Client: Which surface of the target does this nanobody cover? The target is a bacterial carboxypeptidase regulatory-like domain-containing protein.

Target sequence: MLVNTLRLFTLSATLFAALITSCAPKDAPVYRFKIKVVAINEDGEPIALQNATVRATAPVVNAIPDFEGRSGVDGIVRDADGNDIFQYGLPAVLQITAQKGGNPPVVFGCSYLKLVPDSTATVEIVVQPYVEGVSGC

Starting nanobody: EVQLVESGGGLVQPGGSLRLSCAASGFTFSSYSMSWVRQAPGKGLEWIGRIRTDGPTKYNPSLQSLVTISRDNSKNTLYLQMNSLRAEDTATYYCARITIGEDYIEYWGQGTTVTVSS

Backbone model:
Amino acid sequence: MLVNTLRLFTLSATLFAALITSCAPKDAPVYRFKIKVVAINEDGEPIALQNATVRATAPVVNAIPDFEGRSGVDGIVRDADGNDIFQYGLPAVLQITAQKGGNPPVVFGCSYLKLVPDSTATVEIVVQPYVEGVSGC
Amino acid sequence: EVQLVESGGGLVQPGGSLRLSCAASGFTFSSYSMSWVRQAPGKGLEWIGRIRTDGPTKYNPSLQSLVTISRDNSKNTLYLQMNSLRAEDTATYYCARITIGEDYIEYWGQGTTVTVSS
Repeated sequence: MLVNTLRLFTLSATLFAALITSCAPKDAPVYRFKIKVVAINEDGEPIALQNATVRATAPVVNAIPDFEGRSGVDGIVRDADGNDIFQYGLPAVLQITAQKGGNPPVVFGCSYLKLVPDSTATVEIVVQPYVEGVSGC
Repeated sequence: EVQLVESGGGLVQPGGSLRLSCAASGFTFSSYSMSWVRQAPGKGLEWIGRIRTDGPTKYNPSLQSLVTISRDNSKNTLYLQMNSLRAEDTATYYCARITIGEDYIEYWGQGTTVTVSS
């Protein structure tokens, strides 16, 4: 009689521990992104645009990445160490802008990029002639 | 200050012809390759063709039989002749300047609207 009561008590404690273990947090997802900048050439084809200034911002209150980079000869945006894949620790929809030719720019492009958990989100930004009061996101 | 002003758009019947003009100012027109692009309502940009400073042209293969690009460097003017127009040619047409050296579209005007309707 006493032994059966102890077994029931032990089973209840084991079930409680299993429930606690099943609620343990998982590894936080990682959000990655990569950016390429292109322009349209004289033959109507996309070509890599180097030396474009690229900015990424998050319009979401709880995630505001402060990113500014420059496109290389292949149009790929890299940091000073040569990395072409960037990480955020939070979900976001990034506003990505690319521009070239000063302030105001000669060409401008904008895109939105939704970051995907444990994946690399990619965007190719096509720049077009800048039109004051019209160009933007 | 670079300016490109497209003109000559309007309403035209299917099978008709239309000539668009682009007046260029604020730069040495004869030094730049030029292009025409168009955008139909709710569609992306479509490249029509280009003309180099010395005259050679290249066209979008799907439009080649319908369009002719020319330029008059003495008048700083680019032209687009369109023939056998179809409803699908309804669009805003833009005159574009191409950069020297990097050869990409860097400037266009406000556009001129062509409507092909019976």

Consultant: It covers an acidic loop, target E42 and D43, and nearby strand residues including I40, K100, V107 and P129. Numbering is sequential along each chain, with no antibody scheme. All structures and effects on binding here are computed, not measured.

Client: What does D103→N do in the binder's CDR3?

Consultant: It is expected to enhance affinity, and this mutant becomes the working design. D103 makes a backbone hydrogen bond with target E42. N103 rests against that residue instead, while binder R50 gains a salt bridge to it. Removing a negative charge beside an acidic loop plausibly helps.

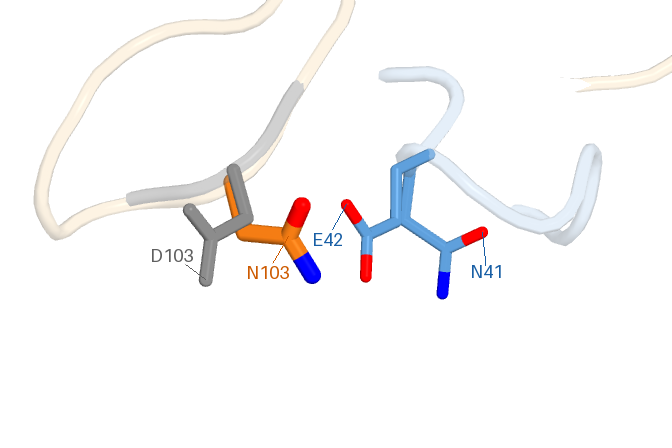
Binder D103→N beside target N41 and E42, with the old side chain gray, the new one orange and target residues blue. The close-ups each come from a single predicted structure, whose polar contacts are dashed; the discussion ignores those that don't recur across predictions.

Client: And S33→N/P56→S, in CDR1 and CDR2?

Consultant: Predicted binding is stronger, so both swaps carry forward. Binder S33 only grazes target E42, whereas the longer N33 hydrogen-bonds to it. Position 56 has no lasting target contact with either side chain. The new bond is a tempting explanation, but neither swap is tested alone.

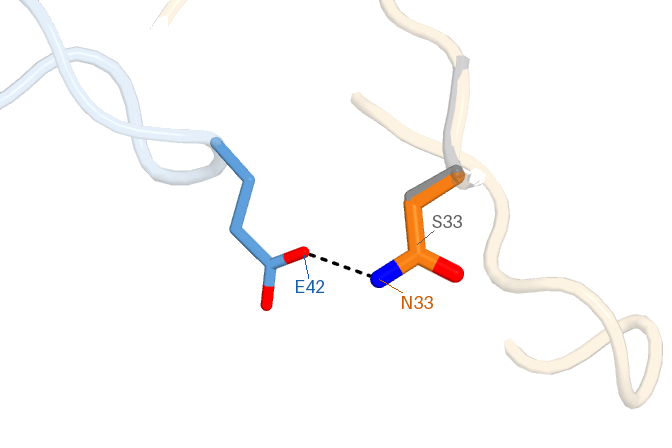
Binder S33→N beside target E42.

Client: What about N103→D/I105→F, both in CDR3?

Consultant: That gives a large predicted loss. Binder D103 recovers its backbone bond with target E42 but brings like charges close. F105 keeps isoleucine's backbone bond to target I40 and its packing against I40 and P129. Repulsion, the bulkier ring or both could be responsible.

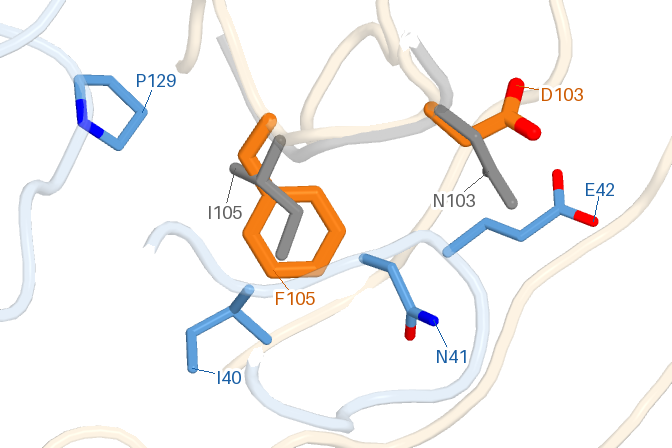
Binder N103→D/I105→F with target I40, N41, E42 and P129.

Client: How does I105→V fare by itself?

Consultant: It is predicted to destabilize the complex greatly. The binder sits differently, and V105 merely brushes target Q128 and P129, without the bond or packing at I40. Valine is just one carbon smaller, which suggests that this site needs a close fit.

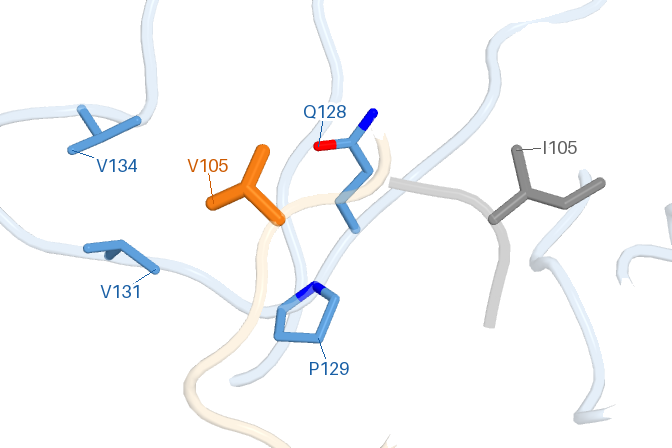
Binder I105→V near target Q128, P129 and V131, with the old binder laid onto the new pose.

Client: What happens with E102→Y in the same loop?

Consultant: Predicted binding is much weaker. Binder E102 forms a salt bridge with target K100, while tyrosine only skims target I47 and Q50. Binder N103 gains a backbone bond with target E42, but that apparently cannot replace the charge pair.

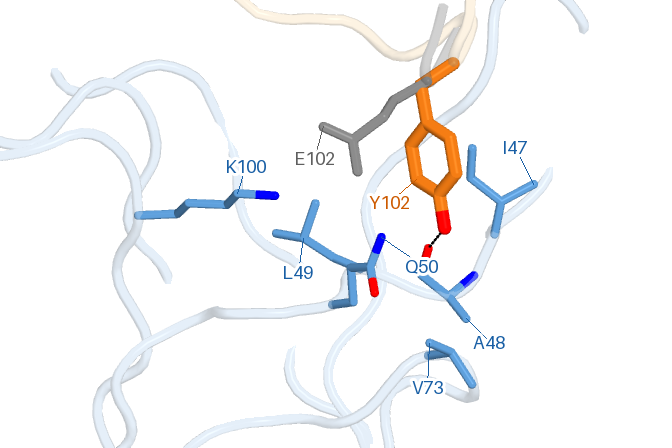
Binder E102→Y with target I47, Q50 and K100 among the surrounding residues.

Client: And R50→Q, in CDR2?

Consultant: It is expected to reduce affinity sharply. Binder R50 makes salt bridges with both target E42 and D43. Glutamine still lies against E42 and hydrogen-bonds to D43, and binder N103 adds a backbone bond to E42. A neutral amide seems a poor substitute for a positive charge between two acids.

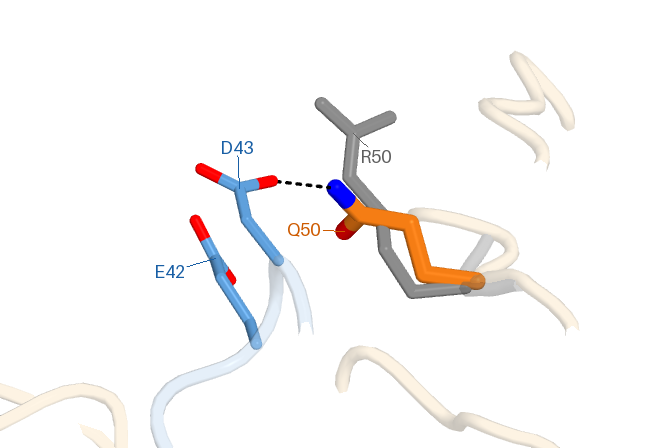
Binder R50→Q beside target E42 and D43.

Client: What does I105→W do?

Consultant: This mutant shows a large predicted loss. The binder shifts to another pose, giving up isoleucine's contacts with target I40 and P129, and W105 scarcely reaches target Q128. With valine also losing, shape probably matters more here than hydrophobicity alone.

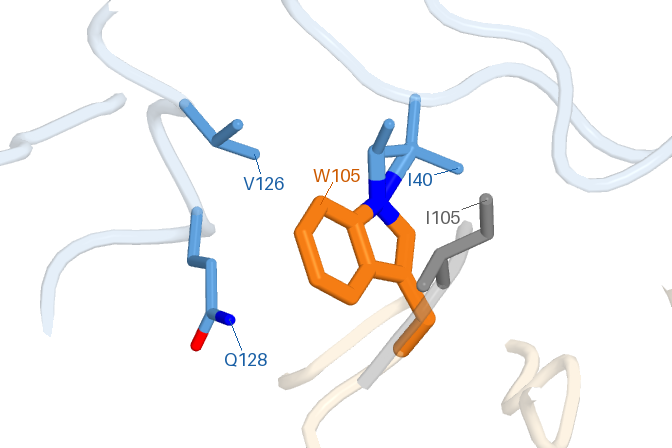
Binder I105→W near target I40, V126 and Q128, with the old binder superposed on the new pose.

Client: How about S35→M, in CDR1?

Consultant: Predicted binding is weaker. Binder S35 makes only glancing contact with target E42, and methionine packs against it. Added contact need not help: a long nonpolar side chain may be an awkward neighbor for a charged loop.

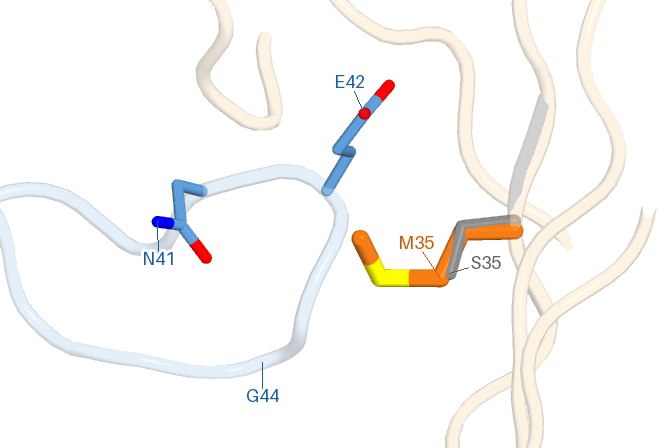
Binder S35→M with target N41, E42 and G44.

Client: And Y104→V, in CDR3?

Consultant: It is predicted to destabilize the complex severely. Binder Y104 lies against target A39 and L49, a nonpolar patch that valine may be too small to cover. The mutant's placement is too uncertain to say what V104 touches.

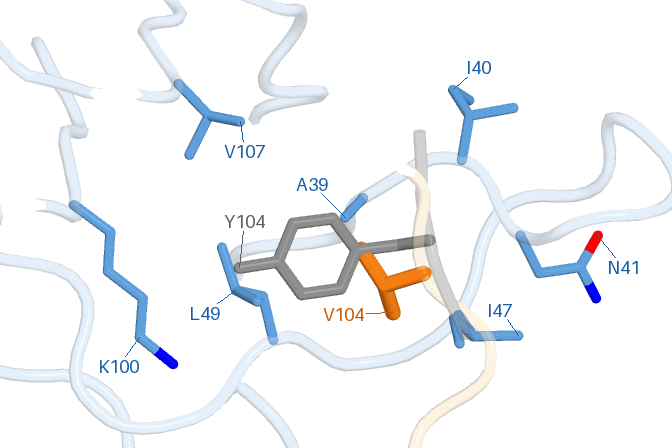
Binder Y104→V with nearby target residues including A39, L49 and V107.

Client: What comes of R50→N?

Consultant: A predicted loss. Binder N50 keeps contact with target E42 and hydrogen-bonds to its backbone and to D43, while binder S35 also gains a bond to the E42 backbone. Both of arginine's salt bridges disappear, however, and the added bonds seem to compensate only partly.

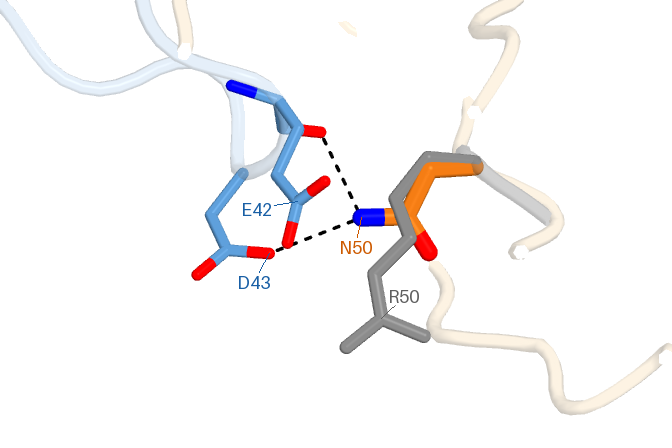
Binder R50→N beside target E42 and D43.

Client: What about T99→N, in CDR3?

Consultant: It is predicted to stabilize the complex, and it joins the working design. Neither side chain holds a steady contact with the target, so the contacts do not explain the gain. An effect on the shape of CDR3 is only a possibility.

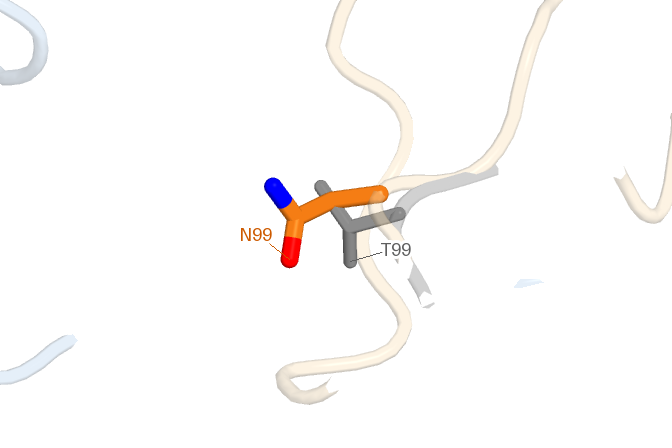
Binder T99→N, with no target residue close enough to be drawn.

Client: And next door, I98→H?

Consultant: Predicted binding is far weaker. Both side chains press against target E42. Binder N103 gains a hydrogen bond to E42, but binder W47 loses its bond to that residue's backbone. Histidine's polar ring may disturb how the target loop is seated.

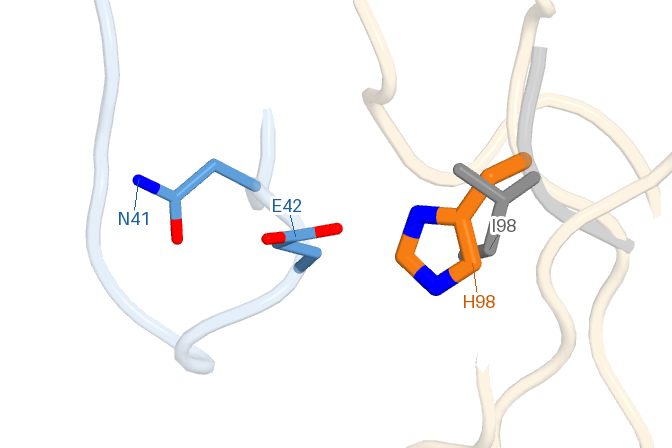
Binder I98→H beside target N41 and E42.

Client: How does E106→Q fare, further along CDR3?

Consultant: It is expected to reduce affinity. Binder E106 lightly touches target V106, V107 and P129, whereas glutamine settles against target V106. Those contacts offer no clear reason, but the result cautions against removing the binder's acids indiscriminately.

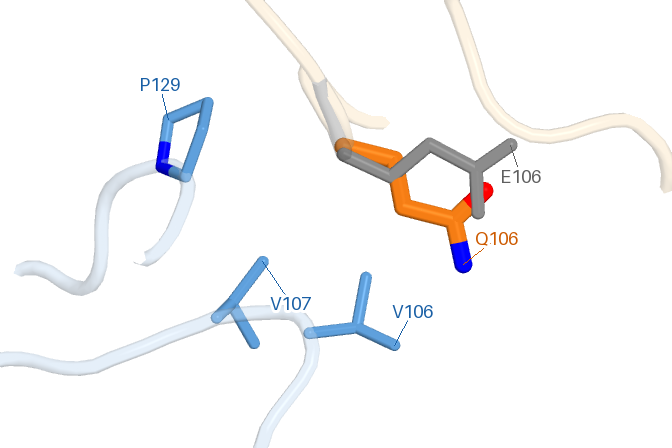
Binder E106→Q with target V106, V107 and P129.

Client: What happens with Y104→R?

Consultant: There is a large predicted loss. In the working design, Y104 covers target A39, L49 and V107. Arginine instead meets target Q128 and P129 in an altered pose. Together with the valine mutant, this suggests that the patch prefers a broad, uncharged ring.

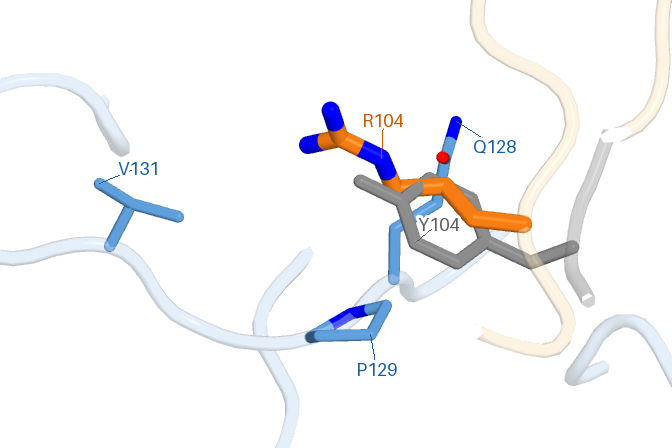
Binder Y104→R near target Q128, P129 and V131, with the old binder overlaid on the new pose.

Client: And R50→Y?

Consultant: Predicted binding is weaker. Tyrosine rests against target E42 and D43 but cannot form salt bridges, and binder K58 stops packing against D43. All three neutral replacements fall short of arginine, which points to charge, though charge alone does not explain why glutamine costs most.

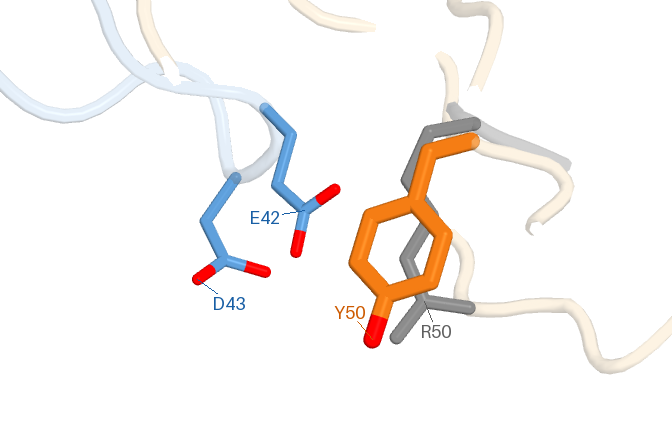
Binder R50→Y beside target E42 and D43.

Client: Which design ranks highest overall?

Consultant: The one carrying S33→N/P56→S/T99→N/D103→N, whose predicted binding is much stronger than the starting nanobody's and whose interface is modelled with confidence.

Its sequence: EVQLVESGGGLVQPGGSLRLSCAASGFTFSSYNMSWVRQAPGKGLEWIGRIRTDGSTKYNPSLQSLVTISRDNSKNTLYLQMNSLRAEDTATYYCARINIGENYIEYWGQGTTVTVSS

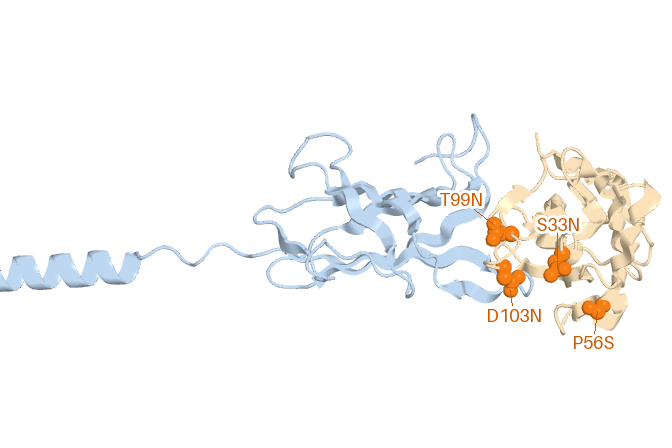
The whole final complex, with the target pale blue, the binder pale orange and side chains that differ from the start as orange spheres.

Client: So what does this target want from a binder?

Consultant: The predictions favor positive charges and hydrogen-bond donors around the target's acidic loop. Binder R50 pairs with both E42 and D43, R52 with E42, and K58 with D43. Binder N33 hydrogen-bonds to target E42, while the small S35 and framework W47 bond to its backbone. Binder I98 and a neutral N103 pack alongside it.

Beyond that loop, they favor an acid at binder 102 for target K100, tyrosine at 104 over target A39, L49 and V107, and isoleucine at 105 against target I40 and P129. Binder Y107 and W108 extend the packing to target V106, Q128 and P129, though no swap tests them.

On the binder, the predictions argue against neutralizing R50, E102 or E106, placing an acid at 103, putting methionine at 35 or histidine at 98, trading away the ring at 104, and shrinking or enlarging I105.